Q: How does a small protein grip a surface that is greasy in the middle and charged around the edges? The target is an SRPBCC family protein from Microbacteriaceae, and the binder is a 65-residue minibinder.
Target sequence: MPKSAPSDRPSRHTVLRSYAGEIHAEPGAVYAAIKRRLTPPDPDVTRFTADDAERLLVVQGGWWYRGEYRVLPVDGGSRIEHELLNVAGPLHFLGGFAARASVRQSAHVFGRLLTELAAELEA
Starting binder sequence: MKKIKEFAKKHGYKLLEVESDEDMEIYTYYDEKEDKEVVFIYMYKLSGGIGVVMDLEGADEFLRL

The two are predicted to dock like this:
């Protein structure tokens, strides 16, 4: 059976960064495009769950990493929300320390995602 | 960019760093009141689109401007 990420956040979690942006494209199309991009190349290492009803995508590793993406309708397009979380259980603070490189790069990663989605989907 | 600078001035954020590449400019500010960074991502190709790294309630305020 394919491994899936938990739909709900683990009880022990810390939100490391929250991101938001808007593009001028239909929410269903935006969600589908993000879903395609987030499909993990190795499902044994990285778990993935898509909640199509909530337009929520979850990627979770085996230790500290959890990424959530949510797509919301707004006037004229879509709002994309992303949250990066530390979900390490035991020794939770070590997960926060390990996440520092990801946090440092996260603004560029988010900006590139939105740029690429807009190029694909905005007419 | 004027929107970013005006919002940062309104909230008292102090500019720490500006980075750029061919697709975007990233403005890193510091919020002294909350002791945290606030980041704005100006994406050249999104017709003035700006992404934000901040709490989602603050993000809602900025994006509705």
């Amino acid at each position: 059976m394919p491994k899936s990420a938990p739909s709900d956040r683990p009880s022990r979690h810390t939100v490391l960064r929250s991101y938001a942006g808007e593009i001028h494209a239909e929410p269903g199309a935006v969600y589908a495009a993000i879903k395609r991009r987030l499909t993990p190349p190795d499902p044994d290492v990285t778990r993935f769950t898509a909640d199509d009803a909530e337009r929520l995508l979850v990627v979770q590793g085996g230790w500290w990493y959890r990424g959530e993406y949510r797509v919301l309708p707004v006037d004229g397009g879509s709002r994309i929300e992303h949250e990066l979380l530390n979900v390490a259980g035991p020794l939770h603070f070590l997960g926060g320390f390990a996440a520092r490189a990801s946090v440092r790069q996260s603004a560029h990663v988010f900006g590139r995602l939105l740029t690429e989605l807009a190029a694909e989907l905005e007419a | 960019m004027k929107k970013i600078k005006e919002f940062a001035k309104k909230h008292g954020y102090k500019l720490l760093e500006v980075e750029s590449d061919e697709d975007m400019e990233i403005y890193t500010y510091y919020d002294e009141k909350e002791d945290k960074e606030v980041v704005f991502i100006y994406m050249y190709k999104l017709s003035g689109g700006i992404g934000v790294v901040m709490d989602l309630e603050g993000a809602d305020e900025f994006l509705r401007l």
What does this site ask of the binder?

A: It asks for two things at once. On the target, a strand from Arg17 to Ile23 offers backbone for pairing as well as side chains such as Tyr19. Beside it, a helix presents Ala107, Phe110, Leu114 and Ala118, which want greasy partners. Around these lie charges: Arg17, Arg79 and Arg112, and Glu22, Glu81, Glu83 and Glu122. A greasy side chain wastes those charges, while a charged one in the wrong place loses water and gains little. In the starting model, the binder's Asp21 and Asp23 pair with target Arg112, Glu37 with Arg17, and Asp60 with Arg79, while Ile26, Ile41, Met43 and Leu56 cover greasier ground. Everything here, the structures and the verdicts alike, is a model's computed opinion of the interface and not a laboratory measurement.

Q: Trial 1 changes strand 4 and the loop after it: glycine 51 to tyrosine, with methionine 54 to serine. Do these mutations leave the binder's affinity intact?

A: No, predicted affinity increases, and this double mutant becomes the parent. Gly51 only grazes target Ala20 and Gly21; Tyr51 grazes those and Glu22. Met54 shares a backbone hydrogen bond with Ser18, whereas Ser54 rests against Tyr19. Nearby, Lys45 gains a salt bridge with Glu122 and Ile50 reaches Leu114. Tyrosine suits a strand better than flexible glycine, which may help, but the two mutations aren't separated.

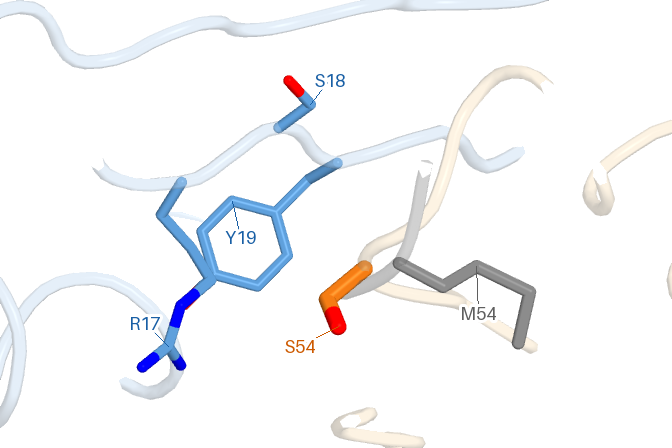
Methionine 54 to serine, with the old side chain in gray, the new one in orange and target residues Arg17, Ser18 and Tyr19 in blue. Dashes in these pictures mark polar contacts in a single prediction; some don't hold up in repeat predictions, and the text doesn't count them.

Q: Trial 2 makes three mutations: glutamate 19 to aspartate in strand 1, valine 53 to glutamate in strand 4, and aspartate 55 to serine in the next loop. Is this a favourable change for binding the target?

A: No, it is predicted to be unfavourable, so the parent stays. Asp19 keeps the hydrogen bond to target His108, and residue 55 grazes Ser18 either way. The visible loss is at 53: valine's backbone pairs with that of Ala20, while Glu53 merely brushes Ser18. Losing that strand pairing is the likeliest cause, though the trial doesn't isolate it.

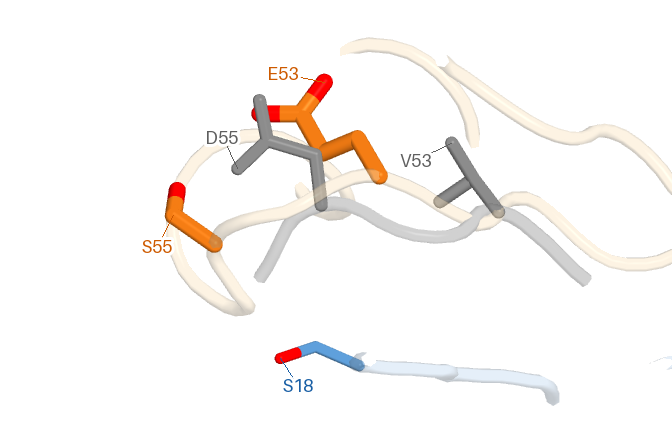
Valine 53 to glutamate and aspartate 55 to serine near target Ser18, with the old binder laid onto the new pose.

Q: Trial 3 brings in two positive charges, valine 52 to arginine in strand 4 and leucine 56 to arginine at helix 2. Which describes the variant better, a stronger binder than the parent or a weaker one?

A: A weaker one, by prediction; the parent is unchanged. Val52 lies against target Tyr19 and Phe110, but Arg52 only skims Ala20. Leu56 covers Ser18, Tyr19, Ala20, Glu81 and Glu83. Arg56 swaps most of that for a salt bridge with Glu81, with like-charged Arg70 close by. The new charge pair probably doesn't repay the greasy contact lost at both positions.

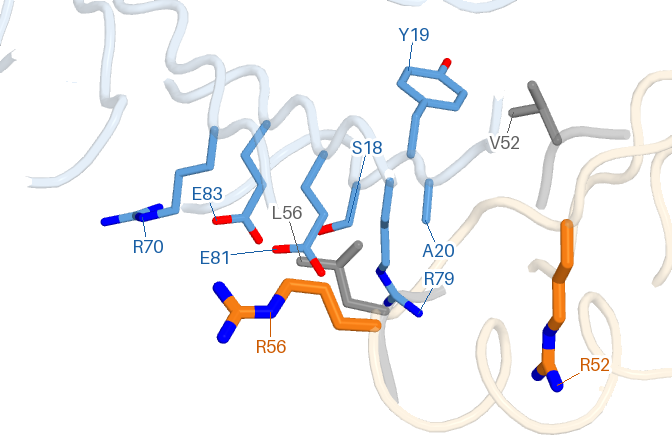
Valine 52 to arginine and leucine 56 to arginine, with target residues Ser18, Tyr19, Ala20, Arg70, Arg79, Glu81 and Glu83.

Q: Trial 4 is subtler: isoleucine 41 to methionine in strand 3, and alanine 59 to valine in helix 2. Does affinity survive?

A: No, predicted affinity drops, and the parent remains. Met41 touches the same target residues as Ile41, Tyr19 and Ala107. Val59 presses on Ala20 and Arg79, which Ala59 only grazes, yet Leu63 on the same helix loses its hold on Ala20. The bulkier valine may crowd Leu63, but the contacts don't fully explain the result.

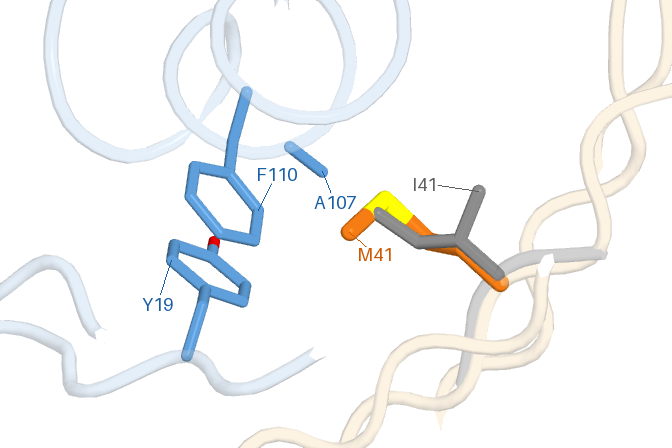
Isoleucine 41 to methionine, with target residues Tyr19, Ala107 and Phe110.

Q: Trial 5 trims two neighbours, aspartate 55 to alanine in the loop and leucine 56 to alanine at helix 2. Favourable or not?

A: Unfavourable, according to the prediction, so the parent holds. Residue 55 grazes target Ser18 before and after. Leu56 gives up its broad contact with Ser18, Tyr19, Ala20, Glu81 and Glu83, and Ala56 just touches Ser18 and Arg79. Alanine is probably too small to cover this patch. Ile50 also loses Leu114.

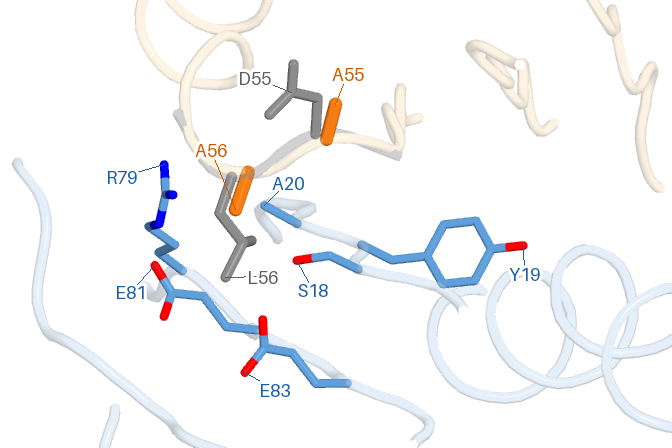
Aspartate 55 to alanine and leucine 56 to alanine, with target residues Ser18, Tyr19, Ala20, Arg79, Glu81 and Glu83.

Q: Trial 6 pairs isoleucine 50 to methionine in strand 4 with leucine 56 to arginine. Is that a stronger binder than the parent, or a weaker one?

A: A weaker one, the model predicts, and the parent stands. Met50 keeps Ile50's contacts with target Ile23 and Leu114 and adds Glu22. Arg56 forms salt bridges with both Glu81 and Glu83 but leaves Ser18, Tyr19 and Ala20. Lys45 also loses its salt bridge with Glu122. With position 50 still well placed, the greasy cover lost at 56 is the more likely problem.

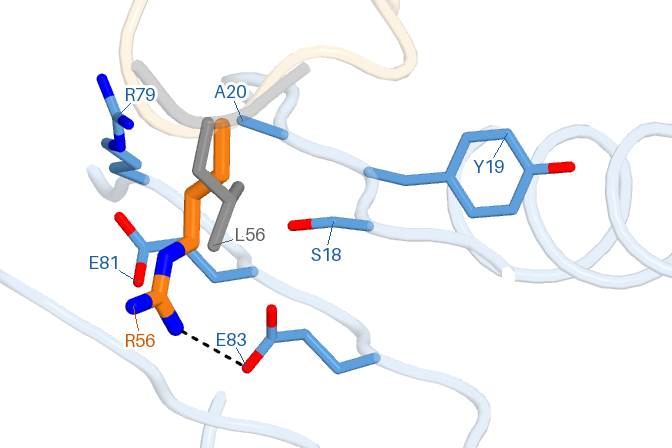
Leucine 56 to arginine, with target residues Ser18, Tyr19, Ala20, Arg79, Glu81 and Glu83.

Q: Trial 7 reshapes two greasy positions, methionine 43 to valine in strand 3 and leucine 63 to phenylalanine in helix 2. Is affinity left intact?

A: No, it is predicted to increase, and the pair joins the parent. Val43 stays on target Gly111 but trades Leu114 for Thr115. Phe63 keeps Leu63's contacts with Ala20, Gly21 and Glu22 and adds Arg79. The larger aromatic ring plausibly covers more surface, though the credit can't be divided between the two.

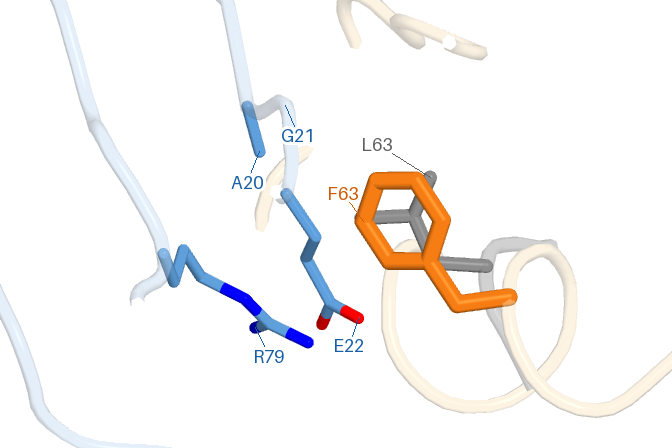
Leucine 63 to phenylalanine, with target residues Ala20, Gly21, Glu22 and Arg79.

Q: Trial 8 tries methionine 24 to tyrosine in strand 2 with valine 39 to isoleucine in strand 3. Is that favourable?

A: Neutral: the prediction is about the same, so the parent isn't replaced. Tyr24 holds Met24's contacts with target His108, Gly111 and Arg112 and adds a hydrogen bond to His108. Ile39 stays on Tyr19 and reaches Arg17. Ile41 gains Phe110, but Ile50 loses Leu114. Gains and losses may simply cancel.

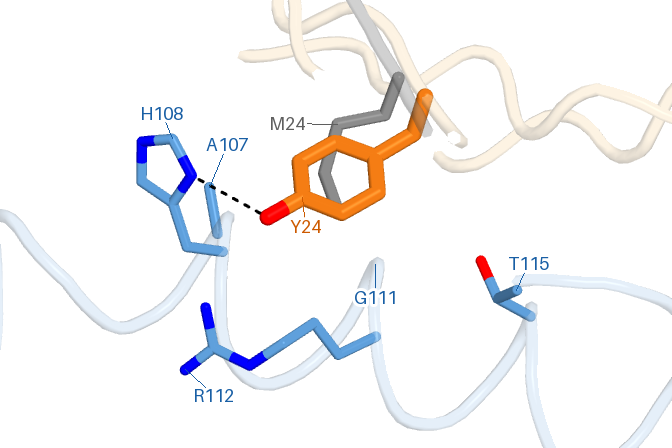
Methionine 24 to tyrosine, with target residues Ala107, His108, Gly111, Arg112 and Thr115.

Q: Trial 9 combines isoleucine 50 to glutamine in strand 4 and alanine 59 to leucine in helix 2. Stronger or weaker than the parent?

A: Weaker, by prediction, and the parent is kept. Ile50 sits on target Ile23 and Leu114; Gln50 holds nothing lasting. Leu59 does press on Ala20 and Arg79, but Val39 and Val52 both lose Tyr19, and Lys45 loses Glu122. A polar side chain is a poor match for the greasy pair that Ile50 covers, which may be part of the cause.

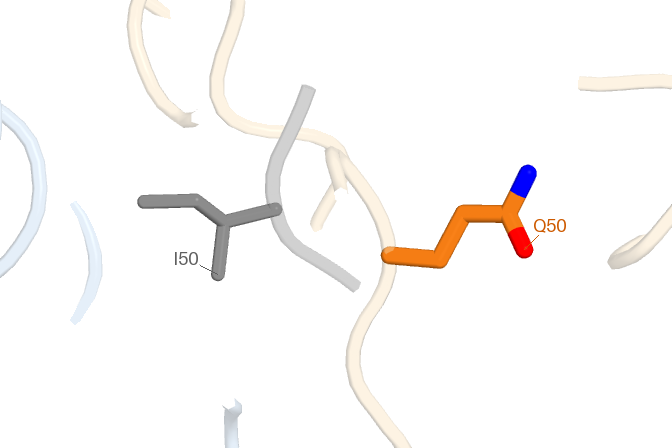
Isoleucine 50 to glutamine, with the old binder laid onto the new pose and no target residue close enough to be drawn.

Q: Trial 10 changes two strand 4 residues, isoleucine 50 to tyrosine and valine 52 to glutamate. Does the binder keep its affinity?

A: No, predicted affinity drops sharply; the parent stays. Tyr50 leaves target Ile23 and Leu114 and only brushes Ala20. Glu52 gives up Tyr19 and Phe110 for a glancing touch on Ser18. The backbone pairing of Val53 with Ala20 goes too, as does the salt bridge from Lys45 to Glu122. Putting a negative charge where valine met two aromatic rings probably contributes.

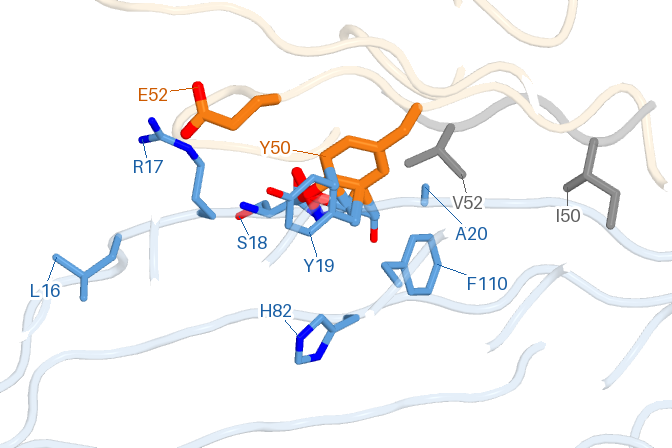
Isoleucine 50 to tyrosine and valine 52 to glutamate, with the old binder laid onto the new pose and target residues Leu16, Arg17, Ser18, Tyr19, Ala20, His82 and Phe110.

Q: Trial 11 has glutamate 17 to lysine in strand 1 and isoleucine 50 to phenylalanine. Is this a favourable change?

A: No, unfavourable in the prediction, and the parent carries on. Residue 17 makes no lasting contact with the target in either form. Phe50 stays greasy but loses target Ile23 and Leu114, only skimming Ala20, Gly21 and Glu22. The bulky ring may not fit where isoleucine does. Lys45 again loses Glu122.

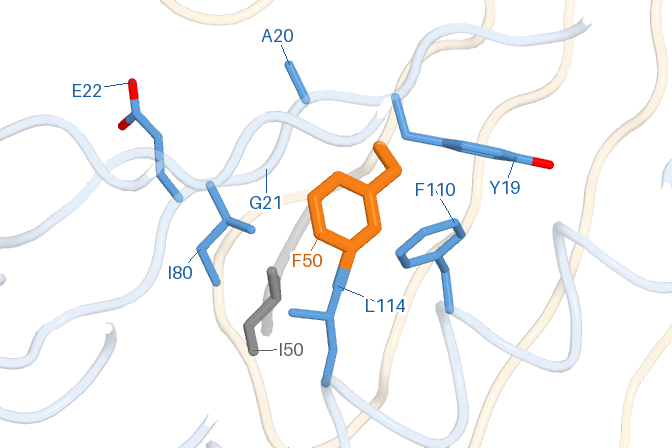
Isoleucine 50 to phenylalanine, with the old binder laid onto the new pose and target residues Tyr19, Ala20, Gly21, Glu22, Ile80, Phe110 and Leu114.

Q: Trial 12 puts phenylalanine in place of lysine 45, in the loop after strand 3, and arginine in place of leucine 56. A stronger binder, or a weaker one?

A: A much weaker one, by prediction, so the parent is untouched. Phe45 settles on target Ala118, Ala119 and Glu122 but can't form Lys45's salt bridge with Glu122. Arg56 pairs with Glu81 and Glu83, yet loses Tyr19 and Ala20 and sits near the target's like-charged Arg9. Losing a matched charge at 45 and greasy cover at 56 may both count.

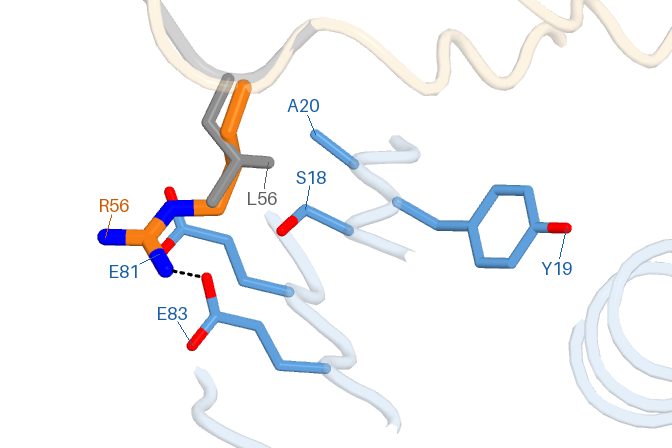
Leucine 56 to arginine, with target residues Ser18, Tyr19, Ala20, Glu81 and Glu83.

Q: Trial 13 sets tyrosine 51 to phenylalanine in strand 4 beside leucine 56 to arginine. Is affinity intact?

A: No, it is predicted to drop, and the parent remains. Phe51 still grazes target Ala20 and Gly21 but not Glu22. Arg56 forms a salt bridge with Glu81 while lying close to like-charged Arg79, and Leu56's contact with Ser18, Tyr19 and Ala20 is gone. As in the other Arg56 trials, the salt bridge seems too little compensation.

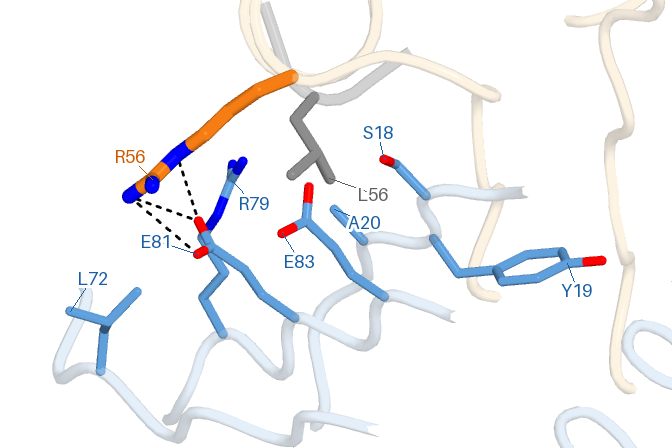
Leucine 56 to arginine, with target residues Ser18, Tyr19, Ala20, Leu72, Arg79, Glu81 and Glu83.

Q: Trial 14 swaps methionine 24 for lysine in strand 2 and phenylalanine 63 for tyrosine in helix 2. Favourable?

A: Unfavourable, the model predicts; the parent is retained. Lys24 stays on target His108 and Gly111 but drops Arg112, whose matching positive charge may repel it. Tyr63 gains a side-chain hydrogen bond to the backbone of Glu22 but loses Ala20 and Arg79. Which mutation costs more is unclear.

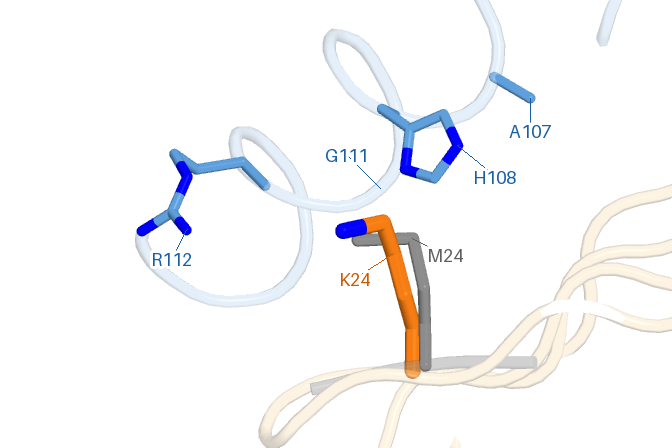
Methionine 24 to lysine, with target residues Ala107, His108, Gly111 and Arg112.

Q: Trial 15 keeps everything greasy: isoleucine 50 to phenylalanine, valine 52 to isoleucine and leucine 56 to valine. Stronger or weaker?

A: Much weaker, by prediction, and the parent stays. Neither Phe50 nor Val56 finds a lasting hold on the target. Ile52 gains backbone pairing with Ala20 but loses Tyr19 and Phe110, while Val53 gives up its own pairing there. Shape seems to matter as well as greasiness, since valine is shorter than leucine and phenylalanine bulkier than isoleucine.

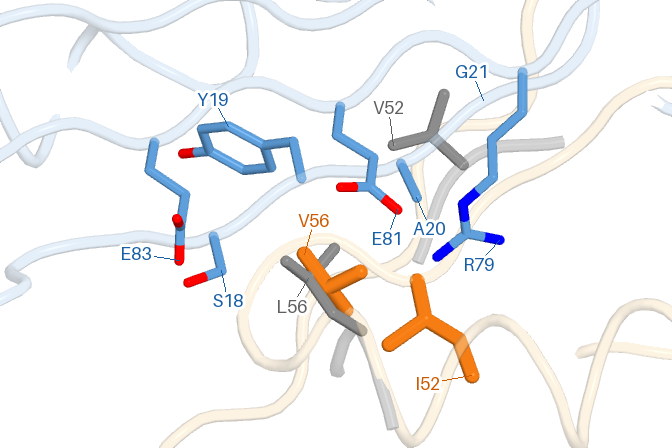
Valine 52 to isoleucine and leucine 56 to valine, with target residues Ser18, Tyr19, Ala20, Gly21, Arg79, Glu81 and Glu83.

Q: Trial 16 goes polar, with isoleucine 26 to glutamate in strand 2 and isoleucine 50 to asparagine in strand 4. Does affinity hold?

A: No, a large drop is predicted, so the parent is unchanged. Ile26 rests on target Ala107 and His108, which Glu26 only grazes. Asn50 likewise just brushes Glu22, Ile23 and Glu122. Val39 and Ile41 both come away from Tyr19. Replacing two greasy contacts with polar groups is the probable cause, with the shares unknown.

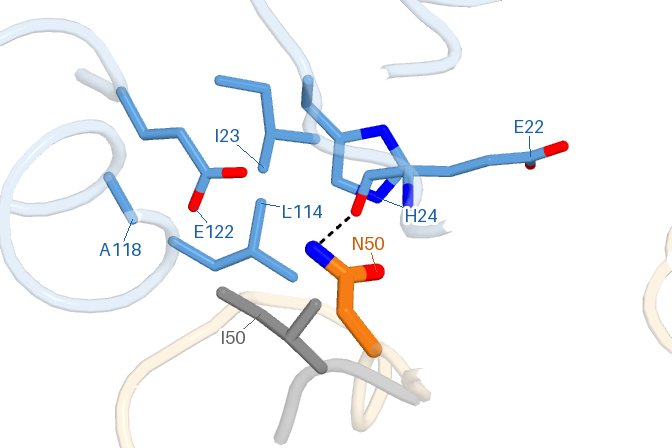
Isoleucine 50 to asparagine, with target residues Glu22, Ile23, His24, Leu114, Ala118 and Glu122.

Q: Trial 17 returns to methionine 24 to tyrosine, now with valine 53 to tryptophan in strand 4. Is it favourable?

A: No, unfavourable by prediction, and the parent holds. Tyr24 hydrogen-bonds to target His108 and Arg112 while keeping Met24's contacts. Trp53 lies against Arg17 and Tyr19 but loses the backbone pairing with Ala20. Since Tyr24 is roughly neutral in trial 8, suspicion falls on the bulky tryptophan, though other contacts shift as well.

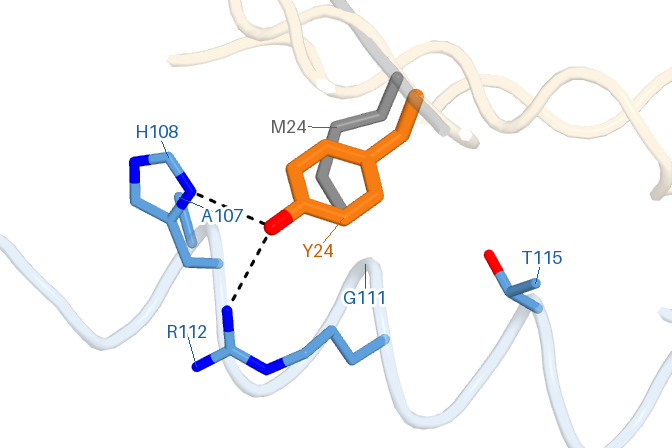
Methionine 24 to tyrosine, with target residues Ala107, His108, Gly111, Arg112 and Thr115.

Q: Trial 18 joins methionine 24 to tyrosine with valine 52 to alanine and valine 53 to isoleucine. Stronger than the parent, or weaker?

A: Stronger, by prediction, and it becomes the new parent. Tyr24 hydrogen-bonds to target His108 and stays on Gly111, though it leaves Arg112. Ala52 keeps Phe110 but loses Tyr19, and Ile53 preserves the backbone pairing with Ala20. Ile41 now reaches Phe110 and Gly111. Its Phe110 contact also appears in both earlier Tyr24 trials, so it may follow from the tyrosine; the gain as a whole belongs to the trio.

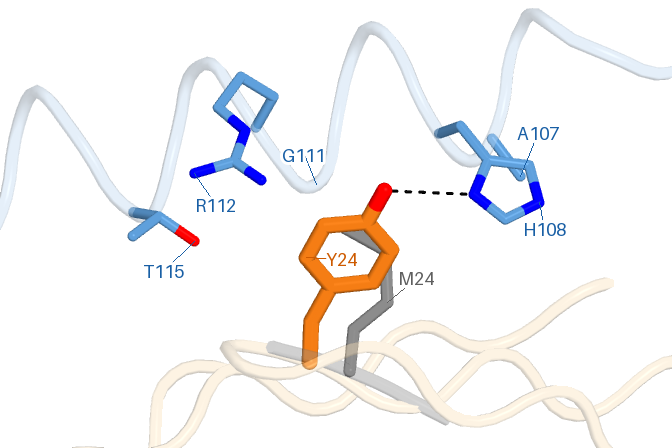
Methionine 24 to tyrosine, with target residues Ala107, His108, Gly111, Arg112 and Thr115.

Q: Which design is the overall best, and how does it compare with the start?

A: The trial 18 design, predicted to be far better than the start. It carries Tyr24, Val43, Tyr51, Ala52, Ile53, Ser54 and Phe63.
Final binder sequence: MKKIKEFAKKHGYKLLEVESDEDYEIYTYYDEKEDKEVVFIYVYKLSGGIYAISDLEGADEFFRL

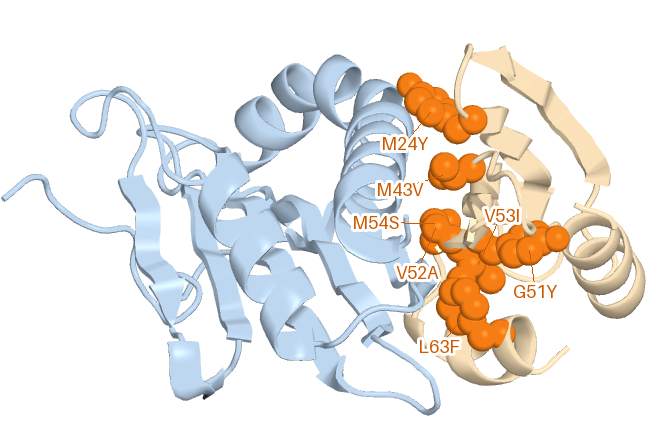
The whole final complex, with the target in pale blue, the binder in pale orange and the side chains that differ from the start as orange spheres.

Q: What does this target want from a binder?

A: The predictions favor greasy side chains of the right shape at the centre. Leu56 covers the patch from Ser18 to Ala20 beside Glu81 and Glu83; arginine, alanine and valine there all come out worse, though always alongside other mutations. Ile50 is similar: methionine, glutamine, tyrosine, phenylalanine and asparagine all appear in weaker variants, with methionine the least clearly at fault. Ile26 suits Ala107 and His108, and glutamate looks like a poor substitute.

Position 53 should keep its backbone pairing with Ala20, which isoleucine does and the glutamate and tryptophan variants don't. Position 52 tolerates a small alanine against Phe110, while arginine, glutamate and isoleucine sit in losing combinations. An aromatic side chain looks useful at 63, and tyrosine at 24 can bond to His108, though its benefit depends on its company.

Charge belongs at the rim, matched to its opposite: Asp21 and Asp23 to Arg112, Glu37 to Arg17, Asp60 to Arg79, and Lys45 to Glu122. Of these only Lys45 is mutated here, so the rest is reasoning from the modelled contacts. The main thing to avoid is trading greasy cover for a lone salt bridge, as Arg56 does in every trial that includes it.